The target was a bacterial GIY-YIG domain-containing protein, or possibly one domain of it. Its site combined one face of a helix with the neighbouring loops, and the binder was a 69-residue minibinder with a helix and four strands. All structures and binding effects here were predicted from modelled interfaces, and none was measured.

Target sequence: MLRGSKWIDIEHNPSHKGFGVYRIRLANSKGSQIEIPRFLDKDKDGILLIGRSKDLEKRIKCFRGAMKGKRCAHSEGQRLRLIIESTNFNRNYRYKIQYSFRRLQNEGQIQKAEERLLKGYFRKYGEPPPLNNNLPNKDKRKRKR

Starting binder: MSKLIKIIEKALEKGNIVEAKIEKYEAESNGKLFNVYIVHVKTKDGKKYKRIGVSEPDEDASGALLEPL

This is the structural model for those sequences.
């Protein structure tokens, strides 16, 4: 079982510019996770997104910017913003977005780690985290963009 | 069909939900188009929920965030 960092407010940068995997969660104003209902069970960890990056600091900054409406190429942050703007999801500014990450050494390692986390999540809940749209899949799920 | 439909069908098959209705519309954020799905869900104990899914036009929505009230 690989260790991750403590949960860090999205407003704070990770002290890591290299390879890693990360999770993003929903939390209340006191920093405790908020459960997210899934079809098969409750996600008591409140996971919104599982991802990987070759540059963790840049990825977290870009997600933060995208969720706030800045022009960043980070679809998952844009999706979160759209959910917030298009619904009554949370008019209360008392929620927080937090992340946890784990440092890894290279592209192969982060790809395998992300895949393992996503597959574990899907096995438990029957669906990916809310901001992930795809499971890891070698069957031509490679992105061309 | 979309992965969202397959996920909902599995949840119906397992009995965790007994009814689901999907609404779809388009939205724009930072110059990018998205599909927004609202899934109206009824559970076996009679509770009703809404789930919101967002996807780009060329991908399936497979995650959905529960809980606008």
């Amino acid at each position: 079982m690989l260790r991750g960092s403590k949960w860090i407010d999205i407003e704070h940068n990770p002290s890591h510019k290299g390879f890693g995997v990360y999770r993003i969660r929903l939390a209340n104003s006191k920093g405790s996770q908020i459960e997210i209902p899934r079809f098969l069970d409750k996600d008591k960890d409140g996971i919104l997104l599982i991802g990987r990056s070759k540059d963790l600091e840049k990825r977290i900054k870009c997600f933060r910017g995208a969720m706030k409406g800045k022009r960043c190429a980070h679809s998952e942050g844009q999706r979160l913003r759209l959910i917030i703007e298009s619904t009554n999801f949370n008019r209360n500014y008392r929620y927080k977005i937090q992340y946890s990450f784990r440092r890894l050494q290279n592209e192969g390692q982060i790809q395998k780690a992300e895949e393992r986390l996503l597959k574990g999540y899907f096995r438990k809940y029957g669906e990916p985290p809310p901001l992930n749209n795809n499971l890891p899949n070698k069957d031509k799920r490679k992105r061309k963009r | 069909m979309s992965k969202l439909i397959k996920i909902i069908e599995k949840a119906l098959e397992k009995g965790n939900i007994v009814e689901a209705k999907i609404e779809k519309y388009e939205a724009e954020s930072n110059g990018k188009l998205f599909n927004v799905y609202i899934v109206h869900v009824k559970t076996k104990d009679g509770k009703k929920y809404k789930r919101i899914g967002v996807s780009e036009p060329d991908e399936d929505a497979s995650g959905a965030l529960l809980e606008p009230l």

At the outset, the binder's helix rested against target F39. Its strands lay across Q78, R79, L82 and I83 of the target helix, and its loop around position 62 met target P128 and N133. Each step was built on the best design so far and compared with it.

When A11V+I52M+E59H was put into the binder, predicted affinity fell sharply. Binder A11 had packed on target F39, I52 in the third strand had touched target T87, and loop residue E59 had formed a salt bridge with target R79. Histidine cannot supply that negative charge, but the variant could not be placed reliably, so the cause remained uncertain.

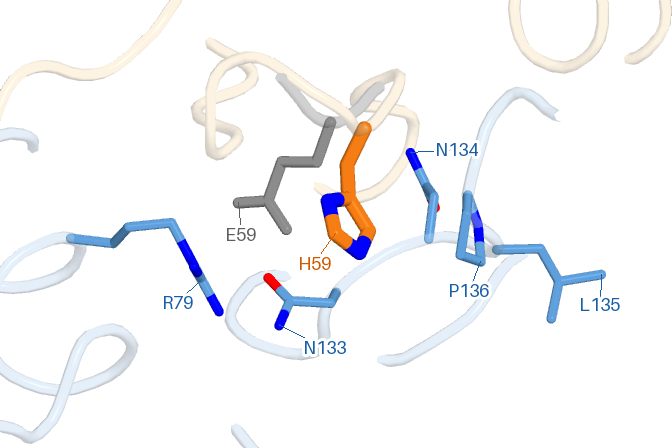
E59H near target R79, N133 and N134, with the old side chain gray, the new one orange and target residues blue. These views use one predicted model apiece and draw its polar contacts as dashes; only those that persist from model to model count as bonds in the text.

The V54E+S55D variant showed poorer predicted binding, again without a trustworthy pose. In the binder's third strand, V54 had nestled against target R79, L82 and I83, while S55 only grazed the site. A carboxylate beside leucine and isoleucine would be costly to strip of water, which may explain the loss.

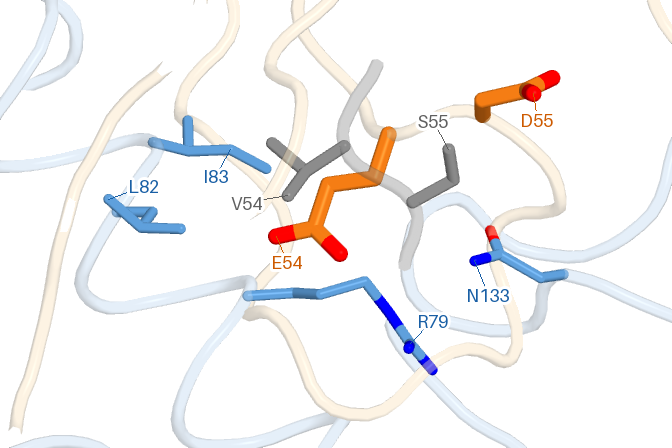
V54E+S55D laid onto the earlier design's pose, near target R79, L82, I83 and N133.

Given A64E+L65D, the model expected greatly diminished binding and settled on no clear pose. The backbone of binder A64 had hydrogen-bonded to target R38, and L65, in the fourth strand, had lightly touched target I36, R38 and P130. Two acids may have been too polar for these partly hydrophobic surroundings.

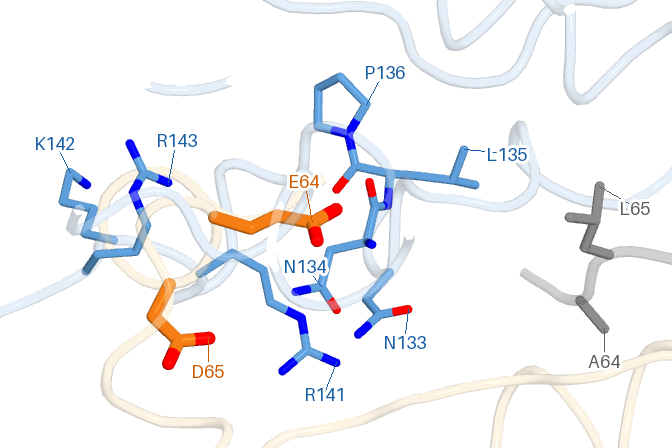
A64E+L65D laid onto the earlier design's pose, with target N133, N134, L135 and P136.

With I7E+A27V+S62Q in the binder, predicted affinity fell. Binder I7 had packed from the helix onto target F39 and E127, A27 had brushed target L82, and S62 had sat against target P128 while hydrogen-bonding to the N133 backbone. Glutamate at 7 would face an aromatic ring and another acid, a plausible liability, though the pose was too uncertain to tell.

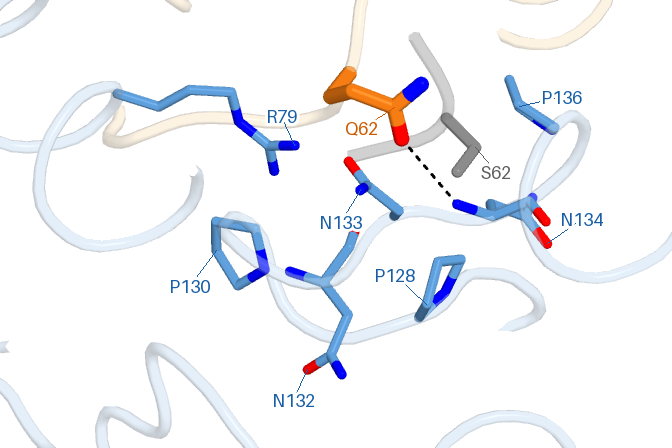
S62Q with target P128, P130, N132 and N133.

The G63S+A64V variant showed essentially unchanged predicted binding. In the binder's loop, S63 added hydrogen bonds to target R38 and the P128 backbone, where glycine had made only glancing contact. V64 kept the backbone bond to target R38 and reached F39. The extra contacts brought no net benefit, and the starting design stayed in place.

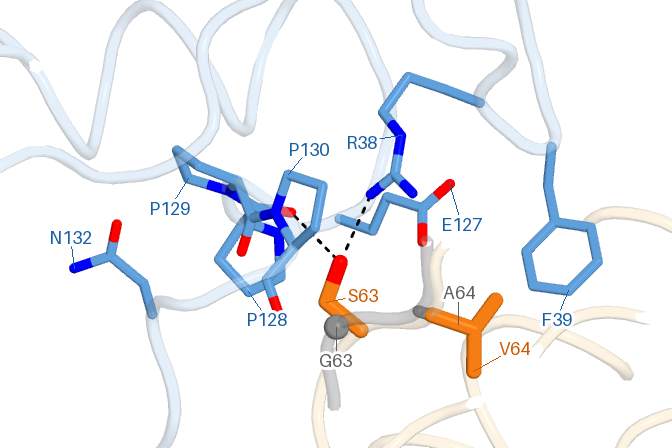
G63S+A64V with target R38, F39, P128 and P130.

Given S29L+R51A+L66M, the model expected greatly improved binding. In the binder's first strand, S29 had packed only on target L82, whereas leucine spanned Q78, R81 and L82. Binder A51 gave up arginine's salt bridge with target E127, but it still touched F39 and no longer put a positive charge near R38. Binder L66 had hardly reached target F89, while methionine lay along P37, R38 and F39.

Broader packing and relief of charge repulsion probably contributed, though their shares could not be separated. All three substitutions were carried forward, and this became the best design so far.

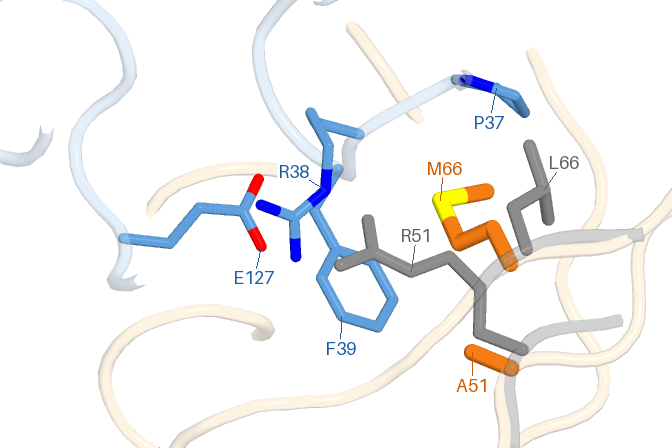
L66M and R51A with target P37, R38, F39 and E127.

When Y25F+E28Q+M66K went into the binder, predicted affinity dropped. Removing the hydroxyl from binder Y25 cost its hydrogen bond to target S86, while Q28 gained only a faint touch on target L82. Binder K66 kept methionine's contact with target P37 but lost R38 and F39, perhaps because its charge was unwelcome beside the arginine.

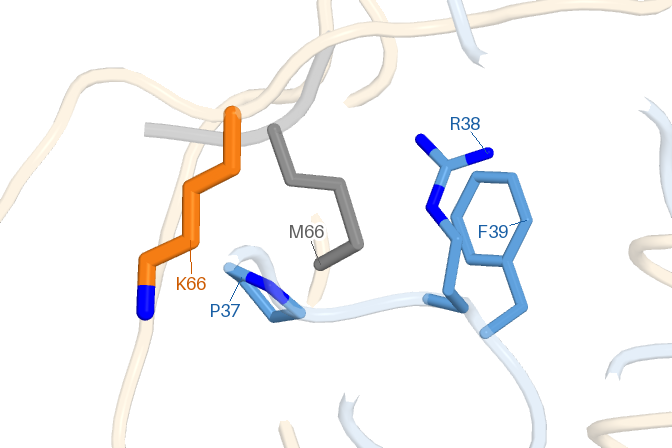
M66K with target P37, R38 and F39.

The K32L+M66V+E67R variant showed much poorer predicted binding. In the binder's second strand, L32 traded a hydrogen bond to target Q78 for packing on H74. Binder E67 had hydrogen-bonded to target T87 and N92, but arginine merely skimmed that region. Binder V66 retained methionine's partners, so the lost polar contacts were the more visible suspects.

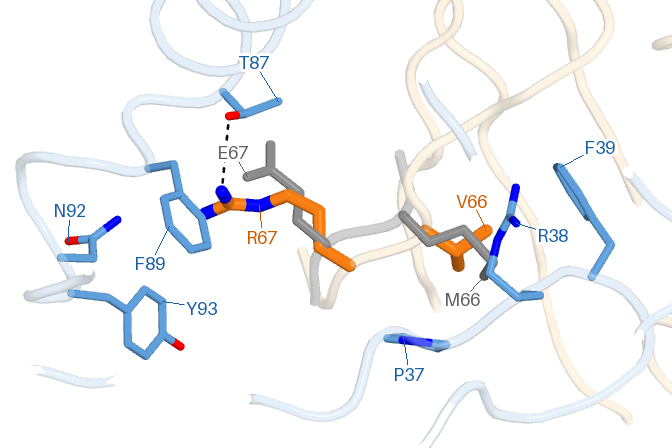
M66V+E67R with target P37, R38, F39, T87, F89 and N92.

Given I7Q+E59P, the model expected strongly diminished binding. Binder Q7 still met target E127 but left F39, whose ring is better suited to isoleucine. Binder P59 lost both the salt bridge to target R79 and the hydrogen bond that glutamate made to N133 in the best design so far. Proline would also restrict the loop's backbone.

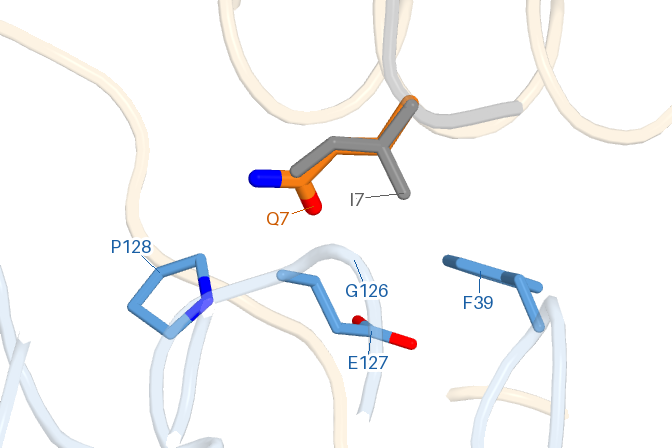
I7Q with target F39, G126, E127 and P128.

Putting E59L+D60T+G63W into the binder lowered predicted affinity. Binder L59 could not pair with target R79, although T60 picked up packing on target N134. Binder W63 packed on target I83 and P130 but lost glycine's backbone hydrogen bonds to N132 and N133. The added hydrophobic surface apparently did not repay the lost polar contacts.

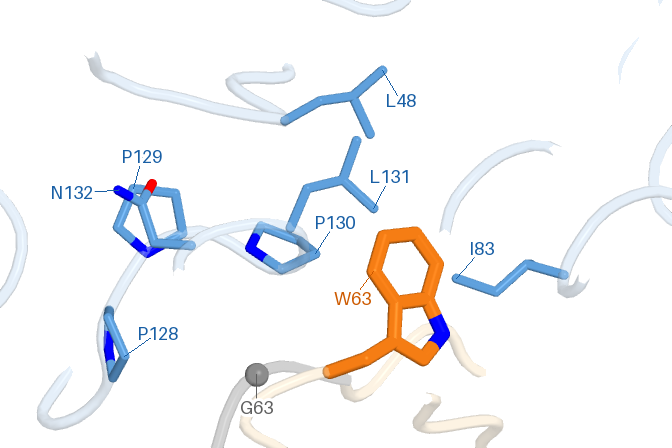
G63W with target I83, P128, P130 and N132.

The F34L+A64N variant showed weaker predicted binding, and its pose shifted. Binder F34, in the second strand, had covered target Q78 and L82, whereas the smaller leucine scarcely reached L82. Binder N64 touched target F39 but lost alanine's backbone hydrogen bonds to R38 and P130. Since valine had been tolerated at 64 earlier, size alone seemed an unlikely explanation there.

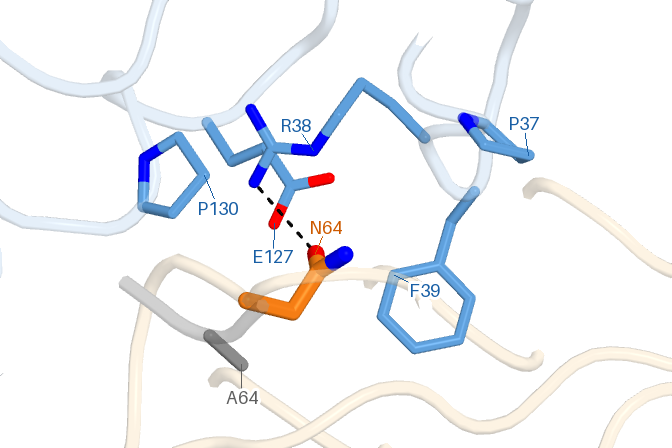
A64N with target R38, F39, E127 and P130.

Given A11V+V41I+E59S, the model expected greatly diminished binding. Binder V11 still touched target F39 and L40, and I41 still touched F39, yet binder L4, K10 and N16 lost contacts with that loop. The larger side chains may have pushed their neighbours away. Binder S59 also gave up the salt bridge to target R79 and the hydrogen bond to N133.

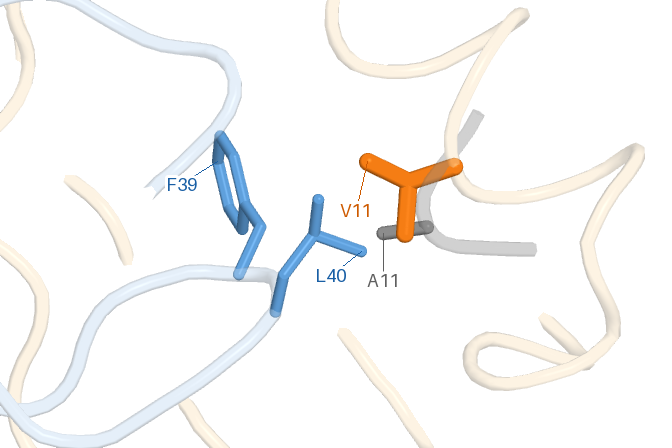
A11V with target F39 and L40.

When L29A+F34L+G63E was put into the binder, predicted affinity fell steeply. Binder A29 lost leucine's hold on target Q78, R81 and L82, and L34 again barely reached L82, so much of the packing on the target helix disappeared. Binder E63 also lost the backbone bonds to target N132 and N133, with only marginal contacts in return.

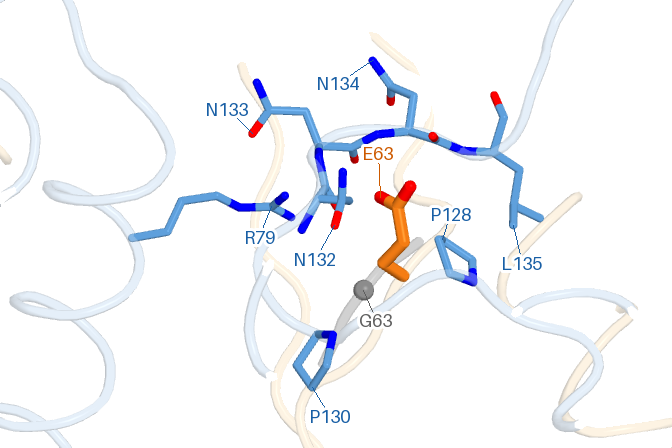
G63E with target R79, P130, N132 and N133.

The I17L+L29M variant showed about the same predicted binding and was not retained. Binder position 17, in a loop, only brushed target F39 with either side chain. Binder M29 covered target Q78, R81 and L82 as leucine had, suggesting that this patch accepted more than one sizeable aliphatic residue.

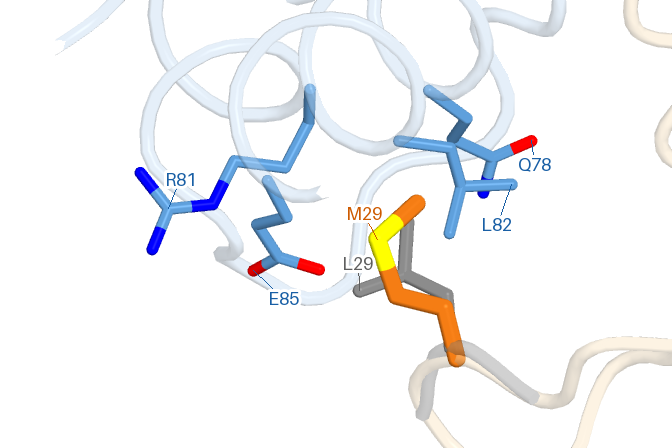
L29M with target Q78, R81, L82 and E85.

Given F34Y+I52M, the model expected largely unaltered binding. Binder Y34 preserved the ring's packing on target Q78 and L82 and added a hydrogen bond to Q78, while binder K32 lost its own bond to that glutamine. Binder M52 kept target I83 and exchanged T87 for S86. These looked like even trades, and neither was carried forward.

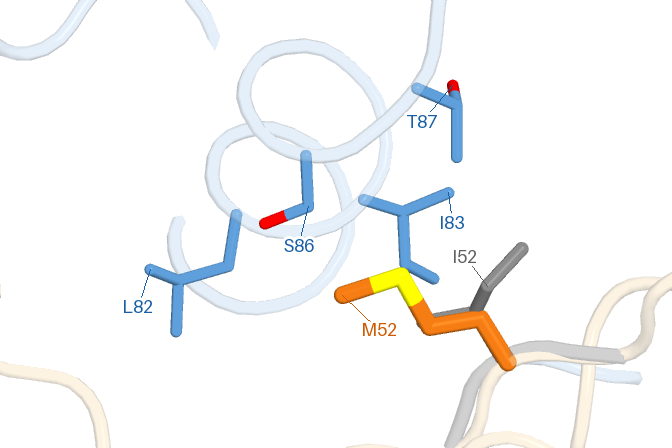
I52M with target L82, I83, S86 and T87.

With V18T+S62A in the binder, predicted affinity rose. Binder position 18, in the first strand, had no lasting target contact before or after. Binder A62 lost serine's side-chain hydrogen bond and its contact with target L135, but packed on P128 and N133 and kept its backbone bond to N133. Binder K3 also gained a hydrogen bond to the target N133 backbone. A methyl group may have fitted this spot better, though it was not tested alone. The pair gave the new best design so far.

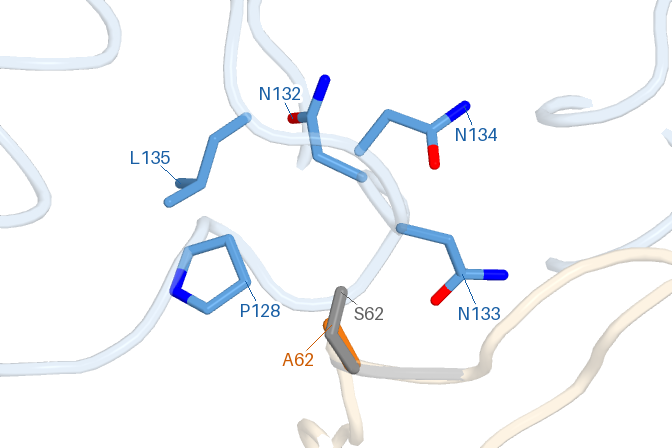
S62A with target P128, N132, N133 and L135.

The E59D+A62S variant showed far poorer predicted binding. Binder D59 kept the negative charge but lost the links to target R79 and N133, probably because it was one methylene too short. Binder S62 hydrogen-bonded to the target N133 backbone again but lacked alanine's packing. Either change could have contributed to the fall.

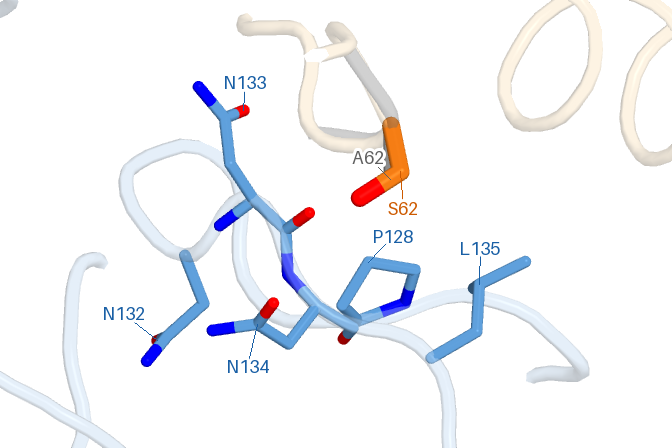
A62S with target P128, N132, N133 and L135.

Given L65D+E67D, the model expected severely diminished binding and offered no dependable pose. By now binder L65 was packed among target I83, F89 and P130, a hydrophobic setting that would probably reject aspartate. Binder E67 had rested on target T87 and hydrogen-bonded to the N88 backbone, which a shorter acid might not reach.

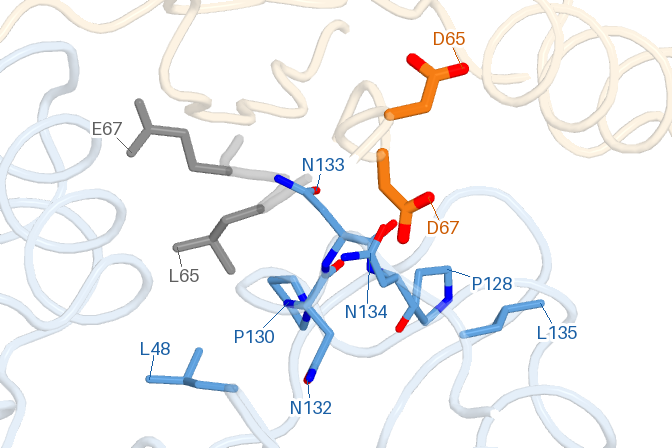
L65D+E67D laid onto the earlier design's pose, with target L48, P128, P130 and N132.

When S55A+E67M was put into the binder, predicted affinity increased. Binder position 55 only grazed target N133 as either residue. Binder M67 gave up the hydrogen bond to target N88 but extended its packing from T87 to F89 and Y93. A flexible, nonpolar side chain suits those aromatic rings, making it the likelier source of the gain, although it was not isolated. Both substitutions were kept.

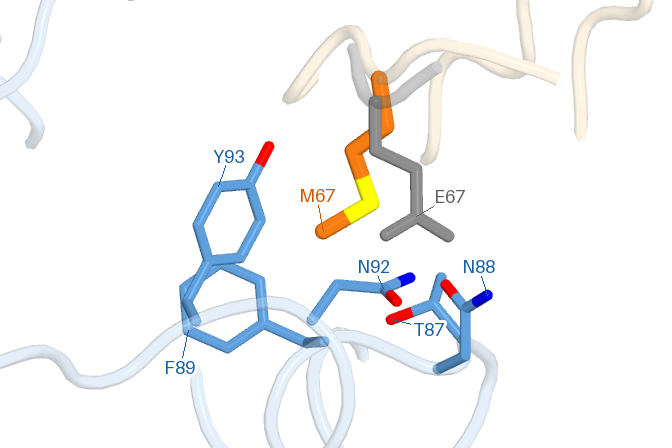
E67M with target T87, N88, F89 and Y93.

That variant was the best design overall, carrying V18T+S29L+R51A+S55A+S62A+L66M+E67M. It was predicted to bind far better than the starting design, with a confidently modelled interface.

Final binder: MSKLIKIIEKALEKGNITEAKIEKYEAELNGKLFNVYIVHVKTKDGKKYKAIGVAEPDEDAAGALMMPL

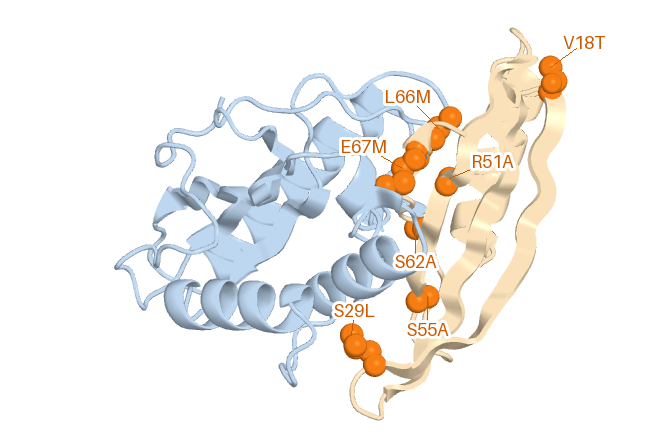
The whole final complex, with the target pale blue, the binder pale orange and side chains that differ from the start shown as orange spheres.

Since substitutions always came in groups, the preferences at single positions remain inferences. The predictions favored hydrophobic cover over three parts of this target. Around target F39, that meant binder L4, I7 and I8, alanine at 11 and 51, and methionine at 66. On the target helix, it meant leucine or methionine at binder 29, an aromatic ring at 34, isoleucine or methionine at 52, and valine at 54. Beside target F89, it meant binder L65 and M67.

Between these patches, the predictions favored a full-length glutamate at binder 59 for target R79 and N133, followed by small residues at 62 to 64, whose backbone could hydrogen-bond to target R38, P130, N132 and N133. They disfavored designs with acids at binder 7, 54 or 65, positive charge near target R38, bulky residues at binder 63, or smaller side chains at 29 and 34. Every variant that replaced binder E59 was predicted to bind worse, even the one that kept its charge.